# A nanobody against a DUF6916 domain-containing protein

Our target was a DUF6916 domain-containing protein from Alphaproteobacteria: MYENVLPVTMEEFEPYLGRTFNVQNTDVAVELKLVEIEDSTKGRPWPRDLPKPFLMIFSGPPERILLEGLRVLHLPGGPTFQLYVIPILTHDPSSTGQQYQVVIN

Our starting nanobody was this: QVQLVESGGALVQPGGSLRLSCAASGFTVSDRAMRWYRQAPGKEREWVAGMGRNAKYTSYEDSVKGRFTISRDDARNTVYLQMNSLKPEDTAVYYCNVLKGTEYWGQGTQVTVSS

The site centered on the target's helical stretch from M10 to Y16, followed by L17, G18 and R19, with V35, E36 and G77 nearby. The binder met that helix mainly through CDR2, while its framework reached R19 and G77.

Numbering runs sequentially along each chain, and all substitutions were in the binder. Every structure and change in binding was computed, not measured. Each mutant was built on, and compared with, the best design so far, which I'll call the baseline.

## Mutant 1

Per the model, R to H at position 53 moved binding downward. This CDR2 arginine had formed a salt bridge with target E14, which the shorter, mostly neutral histidine probably could not replace. No reliable pose emerged.

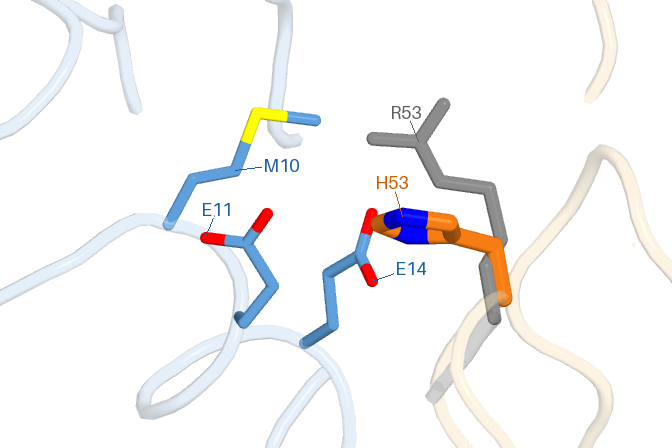
R (gray) to H (orange) at position 53, with target M10, E11 and E14 in blue. Dashes in these pictures mark polar contacts in a single prediction; the discussion ignores those that don't recur across predictions.

## Mutant 2

R to E at position 53, versus the baseline: far weaker predicted binding. The pose was uncertain, but a negative charge facing target E14 would plausibly turn attraction into repulsion.

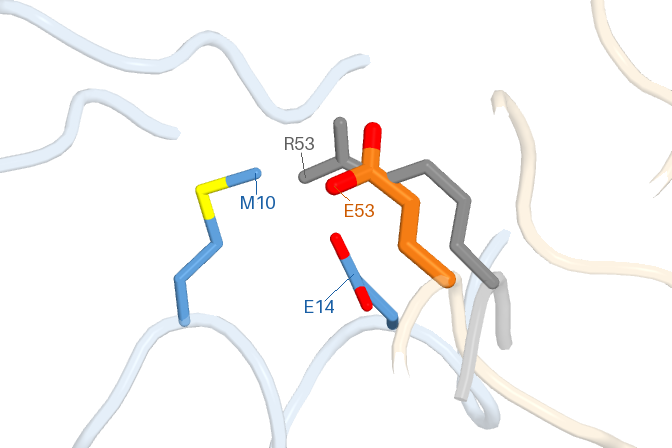
R to E at position 53, with target M10 and E14.

## Mutant 3

With A to Y at position 33 and S to N at position 59, the binder was predicted to hold less tightly. A33, in CDR1, had grazed target E14 and L17. S59, in CDR2, had rested against target P15 and Y16 and hydrogen-bonded to R19. The new contacts were unresolved, and neither substitution could be singled out.

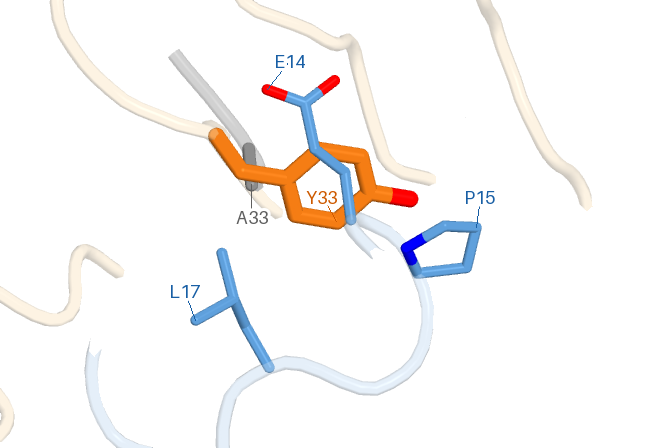
A to Y at position 33, with target E14, P15 and L17.

## Mutant 4

After L to Y at position 99, modelled binding fell sharply. This CDR3 leucine had only brushed target V35. The ring may have fitted poorly, but no dependable pose explained the loss.

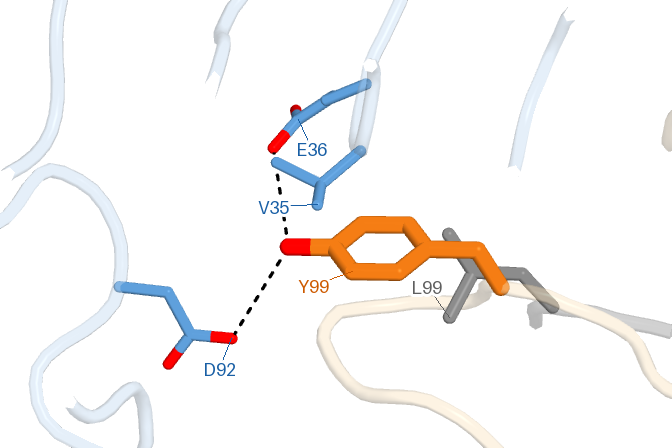
L to Y at position 99, with target V35, E36 and D92.

## Mutant 5

G to R at position 50, against the baseline: much weaker in the prediction. This CDR2 glycine had lightly touched target P15. Arginine perhaps found no room there, though its placement remained uncertain.

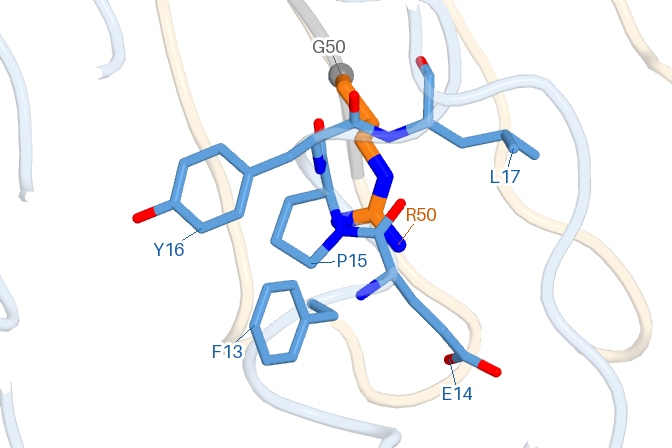
G to R at position 50, overlaid on the earlier pose, with target F13 through L17.

## Mutant 6

With A to F at position 33, the binder was expected to grip far less tightly. The model settled on no clear arrangement; a rigid ring may have crowded target E14 and L17, which alanine had just reached.

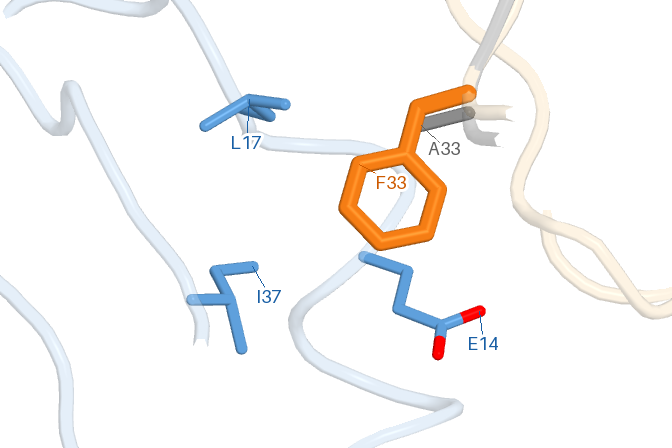
A to F at position 33, with target E14, L17 and I37.

## Mutant 7

Per the model, T to V at position 58 moved binding neither up nor down. Both similarly sized residues skimmed target P15 from CDR2, suggesting that the hydroxyl mattered little. The baseline kept threonine.

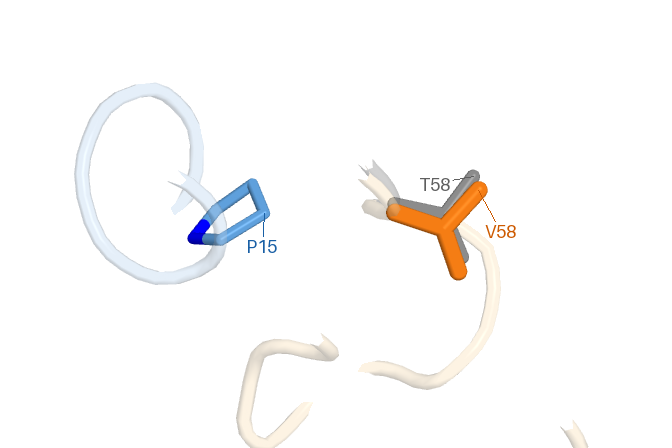
T to V at position 58, with target P15.

## Mutant 8

S to F at position 59, versus the baseline: far weaker computed binding. No trustworthy pose emerged, but the space serine occupied beside target P15, Y16 and R19 was probably too small for phenylalanine.

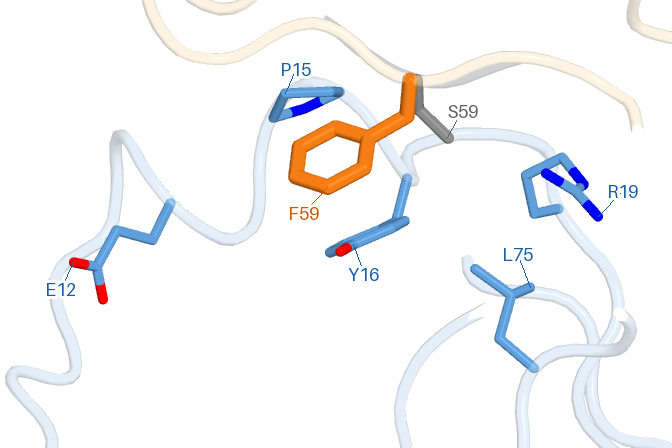
S to F at position 59, with target P15, Y16 and R19.

## Mutant 9

With D to E at position 31 and A to Y at position 33, the predicted hold was much looser. D31, in CDR1, had made no consistent target contact, and the new pose was unclear. Bulk at 33 was again suspect, although this pair could not isolate it.

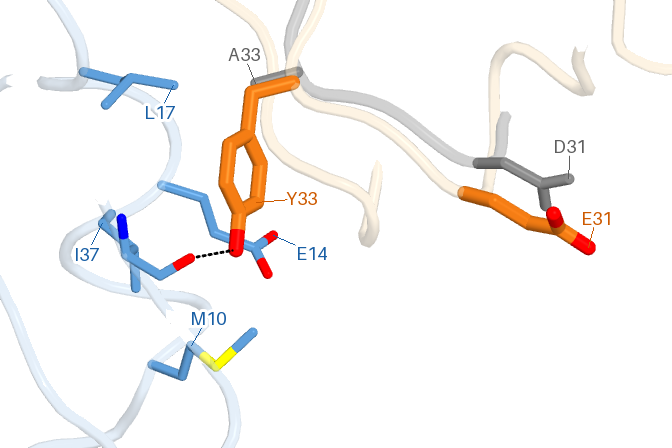
D to E at position 31 and A to Y at position 33, with target M10, E14 and L17.

## Mutant 10

After G to P at position 50 and G to R at position 52, modelled binding dropped steeply. These CDR2 glycines had grazed target P15, and G52 also E14. Either backbone strain or crowding could have contributed; the mutant could not be placed reliably.

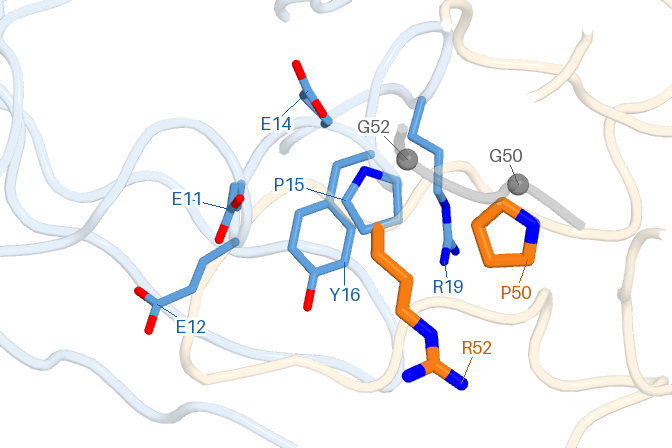
G to P at position 50 and G to R at position 52, overlaid on the earlier pose, with target E14 and P15.

## Mutant 11

Y to V at position 57, against the baseline: predicted to be far weaker. This CDR2 tyrosine had lain across target E11, E12 and P15. Valine's contacts were uncertain, but it probably could not cover that much helix.

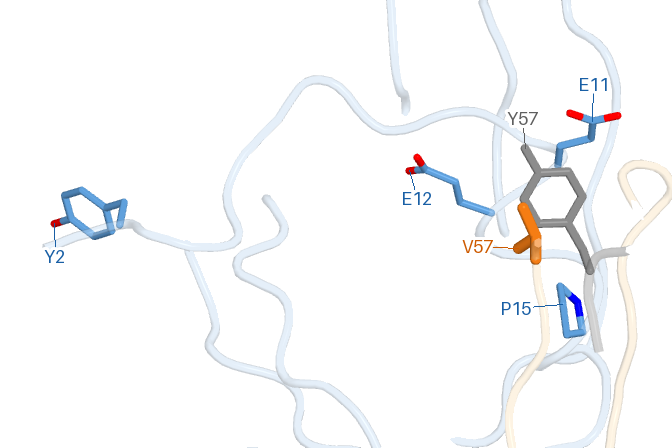
Y to V at position 57, with target E11, E12 and P15.

## Mutant 12

With A to S at position 33, the binder was predicted to hold more tightly. Where alanine had made only glancing contact, serine hydrogen-bonded to the backbone of target E14 and nestled against L17. That small polar addition apparently outweighed a lost backbone hydrogen bond between binder Y60 and target R19. This became the baseline.

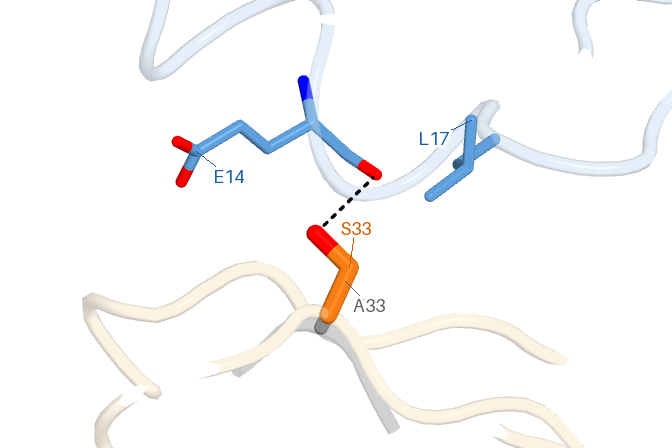
A to S at position 33, with target E14 and L17.

## Mutant 13

Per the model, L to K at position 99 moved binding upward. Leucine by now rested against target E36, and so did lysine, so the contacts did not explain the gain. A positive charge near that glutamate may have helped. K99 was carried forward.

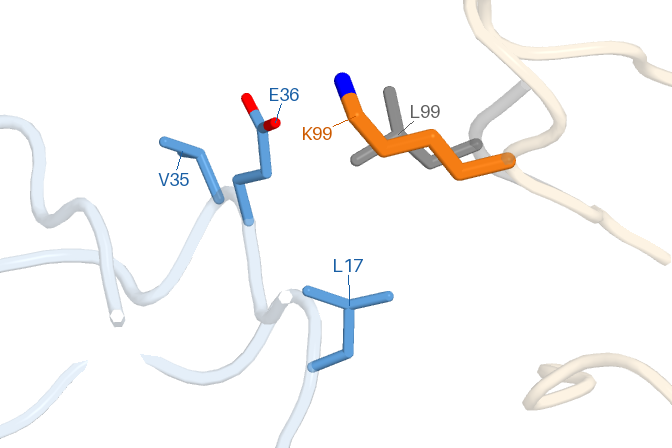
L to K at position 99, with target L17, V35 and E36.

## Mutant 14

Y to T at position 57, versus the baseline: much weaker modelled binding. Threonine kept contact with target P15 but lost E11 and E12, supporting the idea that tyrosine's reach mattered.

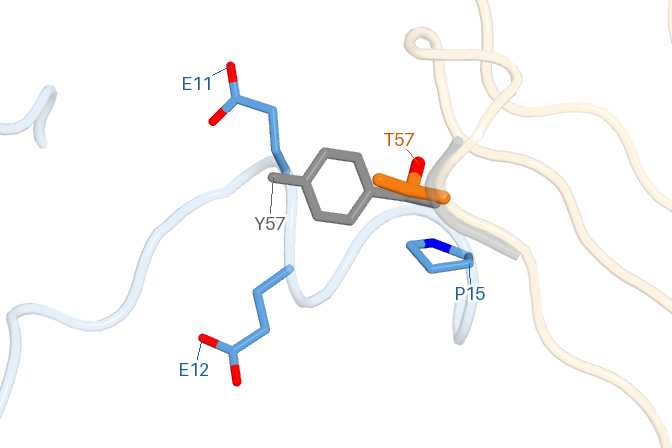
Y to T at position 57, with target E11, E12 and P15.

## Mutant 15

With R to T at position 35 and S to A at position 59, the computed grip tightened. In CDR1, T35 only brushed target L17, where arginine had packed. A59 stayed against target P15 and Y16 but gave up the hydrogen bond to R19. Meanwhile, binder K99 traded its contact with target E36 for a hydrogen bond to the V35 backbone. Neither substitution could be credited alone, and both entered the baseline.

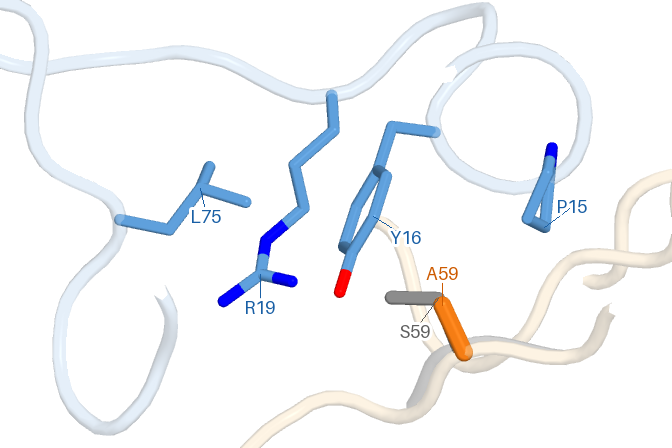
S to A at position 59, with target P15, Y16 and R19.

## Mutant 16

After R to I at position 53, predicted binding declined. Isoleucine preserved the backbone hydrogen bond and packing with target E14 but lost the salt bridge, pointing again to the value of arginine's charge.

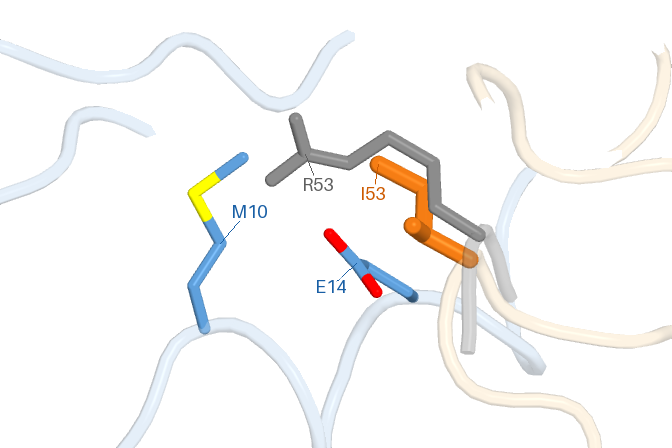
R to I at position 53, with target M10 and E14.

## Mutant 17

G to Y at position 52, against the baseline: far weaker in the model, with no convincing pose. Having no side chain probably let glycine approach target E14 and P15 where a ring could not.

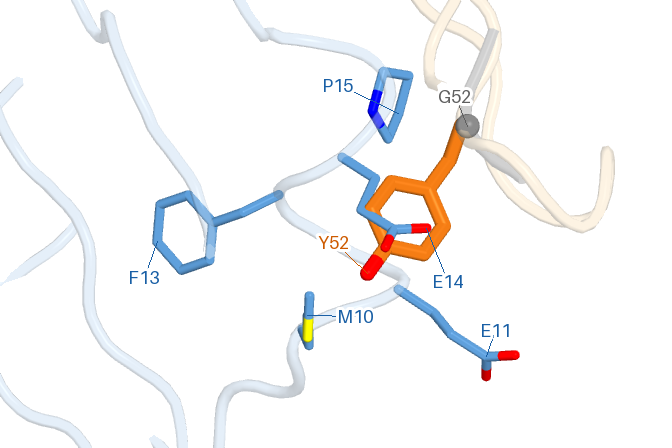
G to Y at position 52, overlaid on the earlier pose, with target E11, E14 and P15.

## Mutant 18

With A to L at position 59, the binder was expected to hold far less tightly. The geometry was unresolved, but leucine, like phenylalanine, plausibly overfilled the space beside target P15 and Y16.

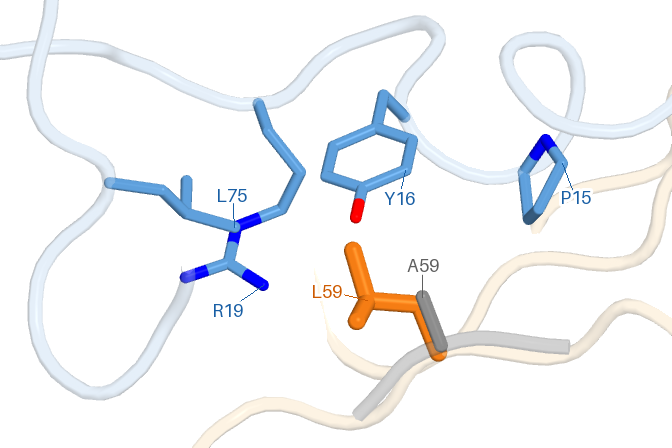
A to L at position 59, with target P15, Y16 and R19.

## What this target wanted

The best design was mutant 15, carrying S33, T35, A59 and K99: QVQLVESGGALVQPGGSLRLSCAASGFTVSDRSMTWYRQAPGKEREWVAGMGRNAKYTAYEDSVKGRFTISRDDARNTVYLQMNSLKPEDTAVYYCNVKKGTEYWGQGTQVTVSS

Its predicted binding was far stronger than the starting nanobody's, with moderate confidence in the interface.

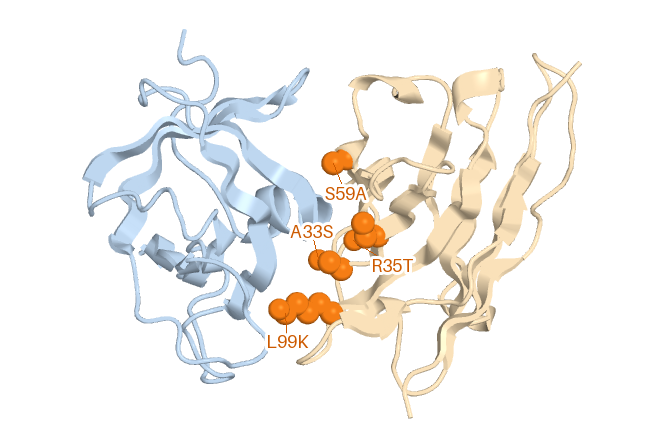
The final complex, with the target pale blue, the binder pale orange and the changed side chains as orange spheres.

So what should you take away? The predictions favored two large side chains on the target helix: a positive arginine at 53 for E14, and a broad tyrosine at 57 covering E11, E12 and P15 and hydrogen-bonding to E11. Around them, they favored small residues: serine at 33, glycine at 50 and 52, and alanine at 59, tested only together with threonine at 35.

Farther out, they preferred lysine at 99, beside target V35 and E36. The framework added untested support: binder W47 met target L17 through R19, E61 formed a salt bridge with target R19, and K65 hydrogen-bonded to the backbone of target G77.

The predictions argued against removing the positive charge at 53, shrinking 57, putting aromatic rings at 33 or 99, and adding bulk at 50, 52 or 59.